The target is a RidA family protein from Cloacibacillus evryensis.

Target sequence: MAKNGTFHLGGNRMTRKVVNCDKVPPAIGSYSQGVWAGNLLFLTGVCGADAGSGEILGHGDIRVETKAAMETAKAMLASEGLTFDNVVNARIYITSFDDFKKIDEVYRSYFTAPYPARATVETAKLADGAHVEIVFVAYKE
Starting antibody, VH and VL: VH: EVQLVQSGAEVKKPGSSVKVSCKASGYDFLFQAIHWVRQAPGQSLEWIGYIYPAFGLTDYNQKFKNRATLTVDNPTNTAYMELSSLRSEDTAFYYCVNPGYDNDYWGQGTLVTVSS VL: DIQLTQSPSTLSASVGDRVTITCRASESADDGDYNKITWFQQKPGKAPKLLMYAVSNLASGVPSRFSGSGSGTEFTLTISSLQPDDFATYYCQQRYGGRNSFGQGTKVEVK

Predicted structure:
């Protein structure tokens, strides 16, 4: 076996263990719906998208859009046998902090204390005309 | 696979209402919108609106907003389109549509004829 | 609230011809990642059939003689070599936030 300073390359690429939930829009770009790294599940950012067409729902009503985003995440978690109780981190991207209270009211209704670690950031623009996008990391023992 | 099966043709008098049903199968009904589109014989397609079953969320073409009502019965995977105050100009084929990312599924169409 | 205007309204062509149909939107609906201009084919007595989605992608089972292009407010559907099965009416559609608009249609008929 290598003793010290020997470069150890096994010759194999890591194969990603991915999420393939059919209740949410398929991954049509250079991304997966989610990827497992050990016991951590890194989910793609969720928007309030129609599961068939990918259209953002509730355009102009941020509570509806946020609910659709959260239900999308719920479906992805459930496809892996998880719930929001498994979520340990959330990053919330919004296009206006004027919407924050409305988004937070919907978001928090999916959790019980203690809550996941969280950051919220205002951005200039989100994909597909979304006004909220949420990125979750979940953990399974 | 995905199938949308609509109720049969109807003949109606002016001033009455019609309710067309659309039973969906082969996909998760709650999380995909059902759209309604009409086409008068020999004419262009005209979007009426959509309903997203999980929340009952609707949006309508402004032309129809005061006369069209979209509903769902989630236990039976059935969508409904009701059009009130019918006029002869409402004579058309009415379609339910499940738009997909790379494929659309259309019902077979329901002819509604409005005549005196 | 985007209006779509197709041209021409009617097009006479022969088998083997190259056919181009134009769809013009009253305003751009670019919402970040891609346009959602969609093309349909319709034959008499049948529901419309999806041909193209997201401007340039072929729908499942659609022959490669169909192609789409465009950006901003101008979009085209091209049939590189018209076949007997291609005599039909073609519609463009804009999808934005769940709302739909249709062009008025282009009938491709035998010359």
């Amino acid at each position: 076996m290598a003793k010290n300073g020997t470069f150890h390359l096994g010759g194999n690429r890591m194969t990603r263990k991915v999420v393939n939930c059919d209740k949410v829009p398929p991954a049509i770009g250079s991304y997966s719906q989610g990827v497992w790294a050990g016991n951590l599940l890194f989910l793609t950012g969720v928007c309030g998208a129609d599961a068939g067409s990918g259209e953002i729902l509730g355009h102009g009503d941020i509570r509806v859009e946020t609910k659709a985003a959260m239900e999308t995440a719920k479906a992805m978690l459930a496809s892996e046998g998880l719930t929001f109780d498994n979520v340990v981190n959330a990053r919330i991207y919004i296009t206006s902090f004027d919407d924050f209270k409305k988004i937070d009211e919907v978001y928090r209704s999916y959790f019980t204390a203690p809550y996941p670690a969280r950051a919220t950031v205002e951005t200039a623009k989100l994909a597909d005309g979304a006004h909220v996008e949420i990125v979750f990391v979940a953990y399974k023992e | 696979e995905v199938q949308l099966v609509q109720s049969g043709a109807e003949v109606k008098k002016p001033g009455s209402s019609v309710k067309v049903s659309c039973k969906a199968s082969g996909y998760d009904f709650l999380f995909q919108a059902i759209h309604w589109v009409r086409q008068a014989p020999g004419q262009s397609l005209e979007w009426i609106g959509y309903i997203y079953p999980a929340f009952g969320l609707t949006d309508y073409n402004q032309k129809f907003k005061n006369r069209a009502t979209l509903t769902v019965d989630n236990p039976t995977n059935t969508a409904y389109m009701e059009l009130s105050s019918l006029r002869s100009e409402d004579t058309a084929f009415y379609y339910c549509v499940n738009p997909g990312y790379d494929n659309d599924y259309w019902g077979q169409g329901t002819l509604v004829t409005v005549s005196s | 609230d985007i209006q779509l205007t197709q041209s021409p309204s009617t097009l006479s062509a022969s088998v083997g011809d190259r056919v181009t149909i134009t769809c013009r939107a009253s305003e751009s609906a670019d919402d970040g990642d891609y346009n959602k201009i969609t093309w349909f084919q319709q034959k008499p007595g049948k529901a419309p059939k999806l041909l193209m989605y997201a401007v340039s992608n072929l729908a499942s089972g659609v022959p490669s003689r169909f192609s789409g292009s465009g950006s901003g407010t101008e979009f085209t559907l091209t049939i590189s070599s018209l076949q007997p099965d291609d005599f039909a009416t073609y519609y463009c559609q804009q999808r934005y936030g769940g709302r739909n608009s249709f062009g008025q249609g282009t009938k491709v008929e035998v010359k």

All the structures and binding outcomes described here are calculated by models; none has been measured.

Step 1 takes the starting antibody as the reference and makes the change F55N in VH. Residues are numbered sequentially along each chain. F55 sits in CDR-H2, where its aromatic ring covers target K67, A68 and E71. Predicted affinity stays about level, so the reference is kept. In the model, N55 rests on target V64 instead, while VH F31 now packs against K67 and the backbone of VH P99 hydrogen-bonds with that of S53. These new contacts may make up for the lost ring.

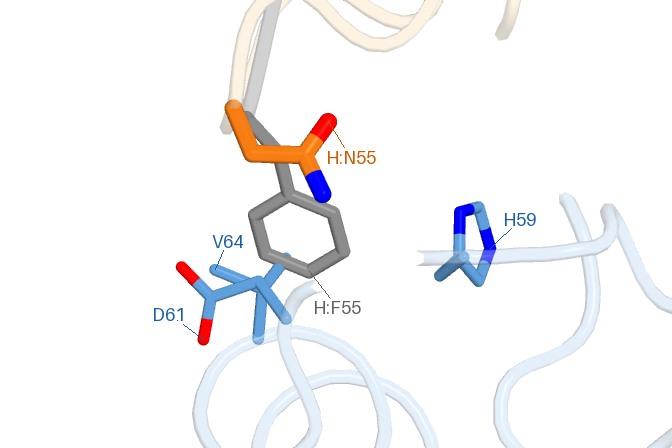
VH F55N, with the old side chain in gray, the new one in orange and target residues H59, D61 and V64 in blue. Each close-up shows one of several predicted models, with close polar atoms joined by dashes; the text follows the consensus of the predictions, so the two can differ.

Step 2 turns to CDR-H1 with F31W in VH. The contact listed for F31 is a hydrogen bond between its backbone and that of target A51. The calculation sees no real difference in binding, and F31 stays in the reference. W31 keeps the same backbone bond. A likely reason for the tie is that this bond does not depend on which aromatic side chain is attached.

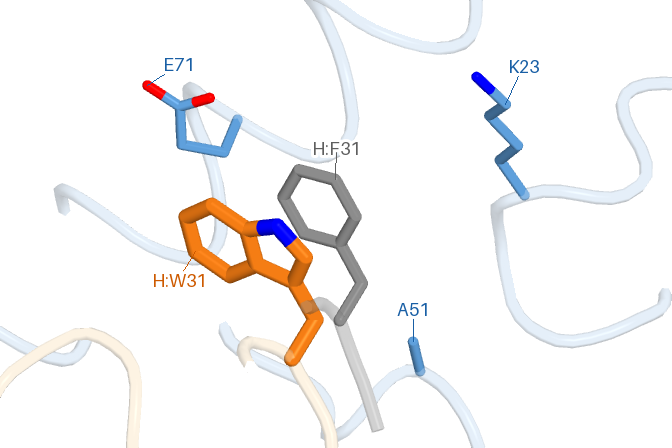
VH F31W, shown with target residues K23, A51 and E71.

Step 3 makes four changes at once: A33P + P99D in VH and D31L + Y96H in VL. In the reference, the backbone of A33 hydrogen-bonds to target D50, and P99 lies at the edge of D50, G52 and S53. In VL, D31 places its negative charge near target D128, also negative, and Y96 makes slight contact with E55 and H59. Together the changes are predicted to diminish binding, and none is carried forward. The model gives no dependable placement for the altered antibody, so its contacts cannot explain the result. Nor can the loss be pinned on one change: removing the like charge at position 31 could even help, with its effect hidden by the others.

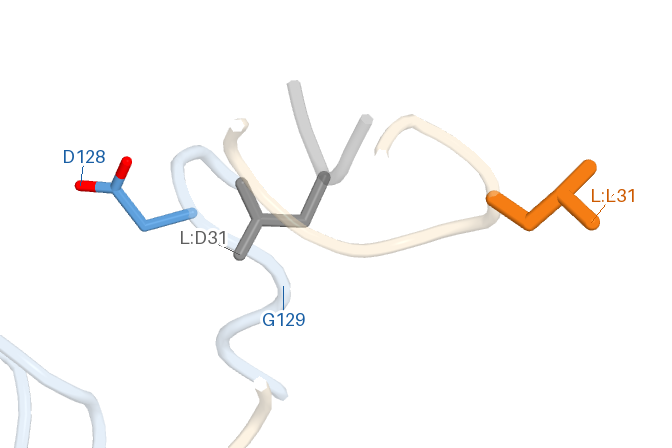
VL D31L, with the variant laid onto the earlier design's pose, near target residues D128 and G129.

Step 4 is a single change in CDR-H3, G100V in VH. G100 lies at the margin of the interface, only just reaching target G52 and S53. Binding is predicted to be essentially unchanged, and the reference stands. V100 meets the same two residues just as lightly, so the added hydrophobic bulk probably finds little surface to cover.

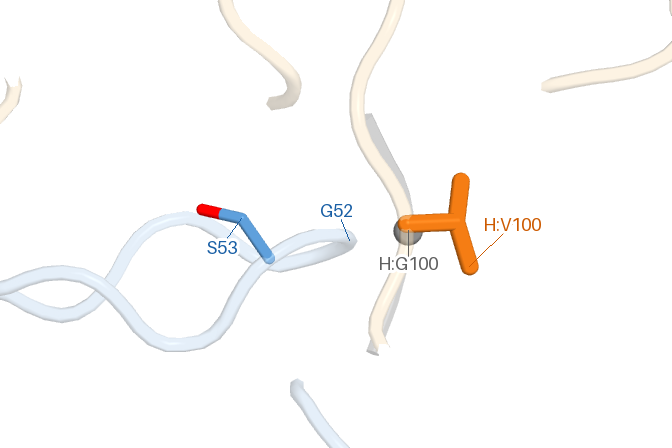
VH G100V, shown with target residues G52 and S53.

Step 5 moves to CDR-L3 with G97I in VL. G97 has no side chain to offer, but its backbone hydrogen-bonds to target E55. The calculation rates the two versions about equal, and G97 remains. I97 only grazes target I56 and H59, and the backbone bonds to E55 from both position 97 and its neighbor G98 disappear. VH D59 gains packing against H59. Small gains and losses may simply offset one another.

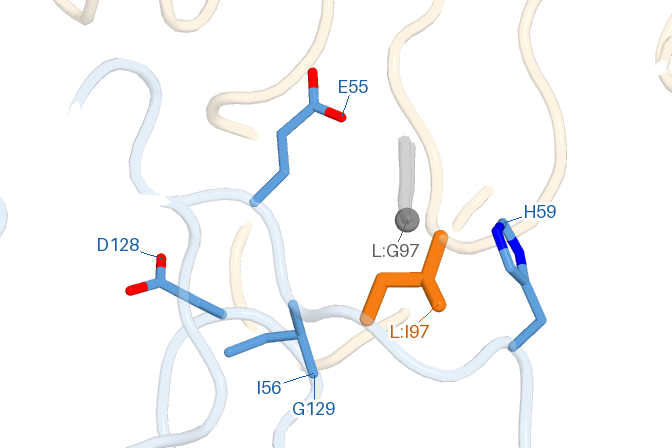
VL G97I, shown with target residues E55, I56, H59, D128 and G129.

Step 6 returns to CDR-H2 with F55I in VH. As before, F55 lies over target K67, A68 and E71. This time the change is favored by the calculation, with a plain gain in predicted affinity, and I55 enters the reference. The contacts do not explain why: I55 is listed against K67 alone, fewer partners than the phenylalanine had.

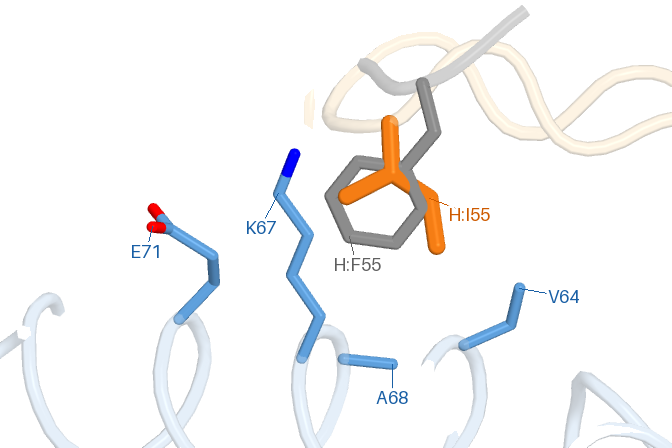
VH F55I, shown with target residues V64, K67, A68 and E71.

Step 7 revisits CDR-L3 with G97Y in VL, on top of VH I55. The glycine's contribution is still its backbone hydrogen bond to target E55. Predicted affinity increases by a large margin, and Y97 joins the reference. The tyrosine packs against target I56, H59, G129 and H131, and its side chain hydrogen-bonds to the backbone of G129. A broad aromatic ring with a polar hydroxyl probably suits this mixed surface, which the smaller, purely hydrophobic isoleucine of step 5 hardly touched.

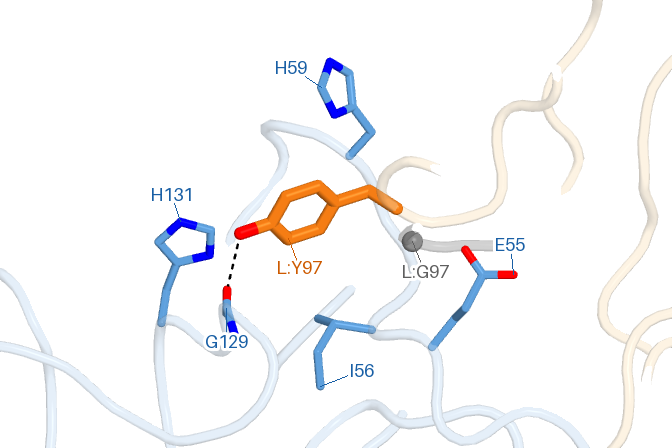
VL G97Y, shown with target residues E55, I56, H59, G129 and H131.

Step 8 tests Q32K in VH. Q32, in CDR-H1, lies against target A51 and G52. Predicted binding does not move appreciably, so Q32 stays. K32 covers the same two residues. Since both are small and uncharged, the lysine's positive charge probably gains little from them.

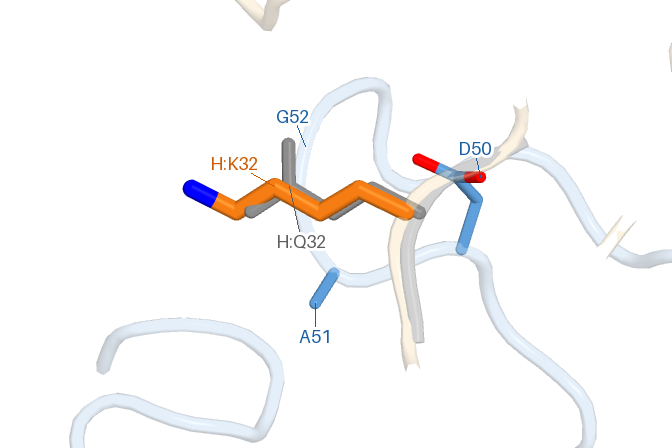
VH Q32K, shown with target residues D50, A51 and G52.

Step 9 makes the change Y97N in VL. Y97 is the residue that packs against target I56, H59, G129 and H131 and bonds to the G129 backbone. The change is disfavored by the calculation, and Y97 is retained. N97 recovers a backbone hydrogen bond to E55, and VH D59 packs against H59, but the tyrosine's own contacts vanish, as does the packing of VH Y101 on target I28. Asparagine is polar but small and has no ring, which probably leaves this surface poorly covered.

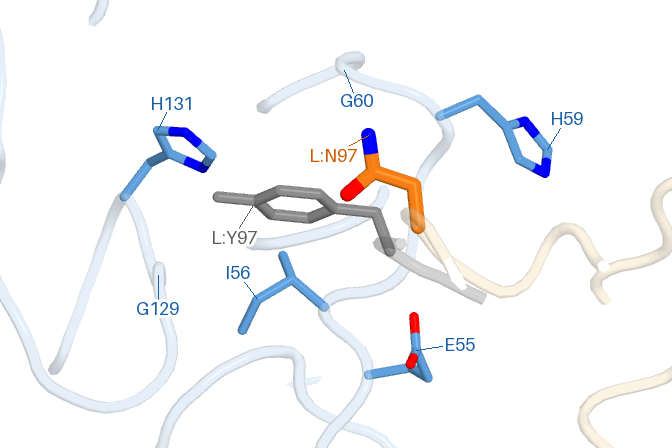
VL Y97N, shown with target residues E55, I56, H59, G60, G129 and H131.

Step 10 combines D28P + L57Y in VH with G32Y + N100H in VL. VH D28 packs against target K23 and forms a salt bridge with it, while VH L57 rests on target L57 and V64. VL G32 only approaches K125, and VL N100 has no lasting contact with the target. As a set, these changes are predicted to boost binding, a plain improvement, and all four are carried forward. P28 gives up the salt bridge but packs against D22 and K23. Y57 lies on G58 and V64, Y32 meets G129, and H100 hydrogen-bonds to E55. Elsewhere, the side chain of VH Y50 bonds to the G58 backbone, VH Y52 reaches A68, and VL R99 bonds to H59. The wider contact may account for the gain, but the share owed to each change is unknown.

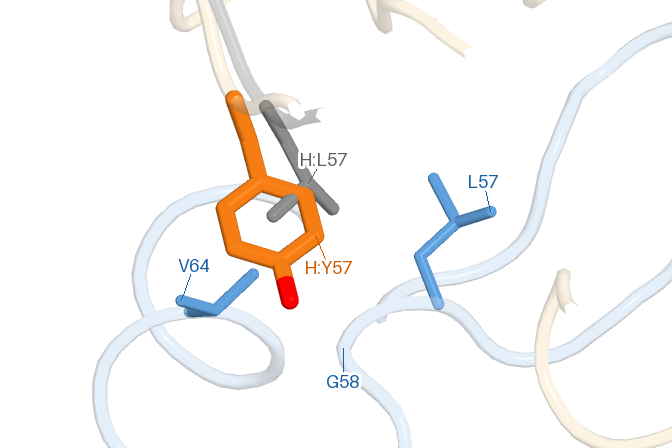
VH L57Y, shown with target residues L57, G58 and V64.

Step 11 applies P28Y + Q32D + P99Y in VH and R99T in VL. In the reference, P28 touches target D22 and K23, Q32 covers A51 and G52, and P99 skims D50, G52 and S53. VL R99 packs against H59 and hydrogen-bonds to it. Predicted affinity decreases sharply, and the reference is unchanged. No reliable pose emerges for this variant, so there are no new contacts to interpret, and the four changes cannot be told apart.

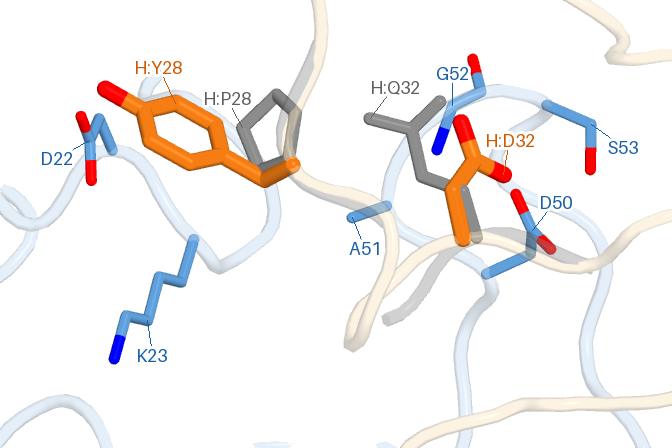
VH Q32D and P28Y, with the variant laid onto the earlier design's pose, near target residues D22, K23, D50, A51, G52 and S53.

Step 12 isolates one hydroxyl group with Y32F in VL. Y32, in CDR-L1, packs against target G129. The calculation finds the two about equal, and Y32 stays. F32 keeps no steady contact with the target, yet nothing measurable is lost in the prediction. The touch on G129 therefore probably contributes little by itself.

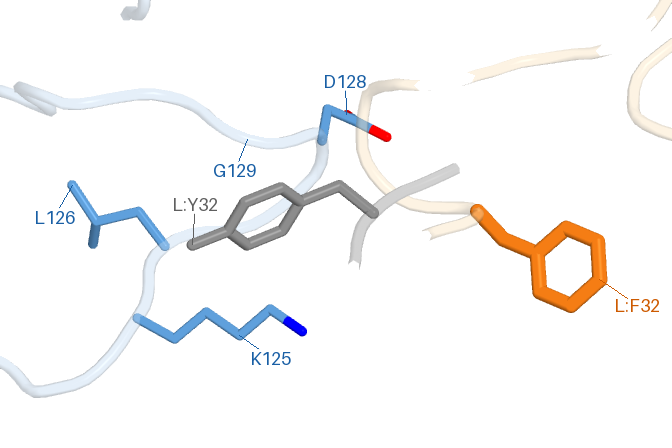
VL Y32F, shown with target residues K125, L126, D128 and G129.

Step 13 groups four VH changes: A33H + Y52I + I55V + Y101H. The A33 backbone bonds to target D50, Y52 packs on L57 and A68, and I55 now covers K67, A68 and E71. Y101 shares a backbone-to-backbone hydrogen bond with G52. The set is strongly disfavored, and none of it is kept. H33 actually gains hydrogen bonds to D50 and E55, and H101 gains one to the S53 backbone. I52, however, no longer reaches A68, and V55 keeps only K67. Lost packing from these smaller side chains may contribute, but the contacts do not clearly account for so large a drop.

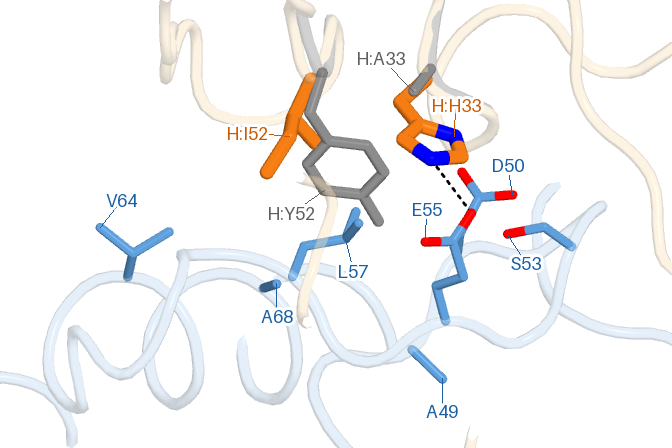
VH A33H and Y52I, shown with target residues A49, D50, S53, E55, L57, V64 and A68.

Step 14 makes Y101V in VH, in CDR-H3. Y101 meets target G52 through its backbone hydrogen bond. Predicted binding holds steady, and Y101 remains. V101 keeps that bond and adds packing on S53. The backbone, rather than the tyrosine ring, is probably what matters most here.

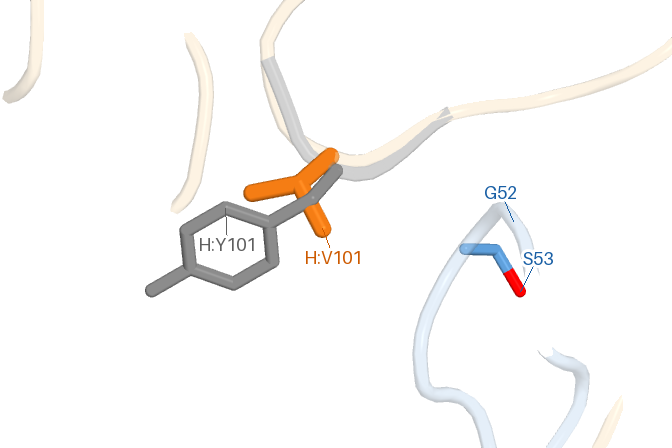
VH Y101V, shown with target residues G52 and S53.

The best design overall is the reference reached at step 10: the starting antibody with D28P + F55I + L57Y in VH and G32Y + G97Y + N100H in VL. Its predicted affinity is far above that of the start, and its modelled interface is confident.

Best design, VH and VL: VH: EVQLVQSGAEVKKPGSSVKVSCKASGYPFLFQAIHWVRQAPGQSLEWIGYIYPAIGYTDYNQKFKNRATLTVDNPTNTAYMELSSLRSEDTAFYYCVNPGYDNDYWGQGTLVTVSS VL: DIQLTQSPSTLSASVGDRVTITCRASESADDYDYNKITWFQQKPGKAPKLLMYAVSNLASGVPSRFSGSGSGTEFTLTISSLQPDDFATYYCQQRYYGRHSFGQGTKVEVK

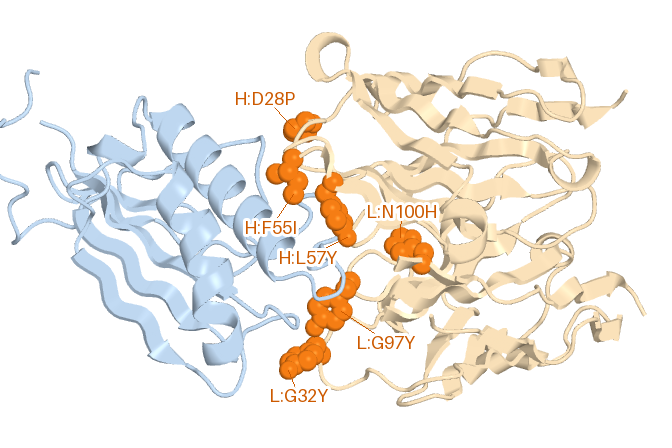
The whole final complex, with the target in pale blue, the binder in pale orange and the side chains that differ from the start as orange spheres.

What does this target want from a binder? The clearest answer is at VL 97, where the predictions favor tyrosine: large enough to cover I56, H59, G129 and H131, and polar enough to bond to the G129 backbone. Glycine and isoleucine rank level with each other and well below it, and asparagine loses ground.

At VH 55, over the K67, A68 and E71 helix surface, isoleucine is preferred to phenylalanine, which only ties with asparagine. Valine appears only within a losing group, so its own effect is unknown.

Around target D50 to S53, the binder's backbone does much of the work, through VH 31, 33 and 101. Side chains at 31 and 101 can vary: tryptophan and valine, respectively, cost nothing in the predictions. VH 32 accepts glutamine or lysine. Proline or histidine at VH 33 and aspartate at VH 32 appear only in losing groups, which is reason for caution, not proof of harm.

Proline at VH 28, tyrosine at VH 57 and histidine at VL 100 are favored as part of one set, along with tyrosine at VL 32, where phenylalanine does as well. VL R99 is worth keeping for its bond to H59, though its removal was tried only alongside other changes.

Two habits are best avoided. One is replacing a broad, well-placed side chain with a small one, as at VL 97. The other is judging a change by its contacts alone: isoleucine at VH 55 wins with fewer listed partners, while the group containing H33 loses despite new hydrogen bonds. Whether any of these antibodies truly binds remains to be tested.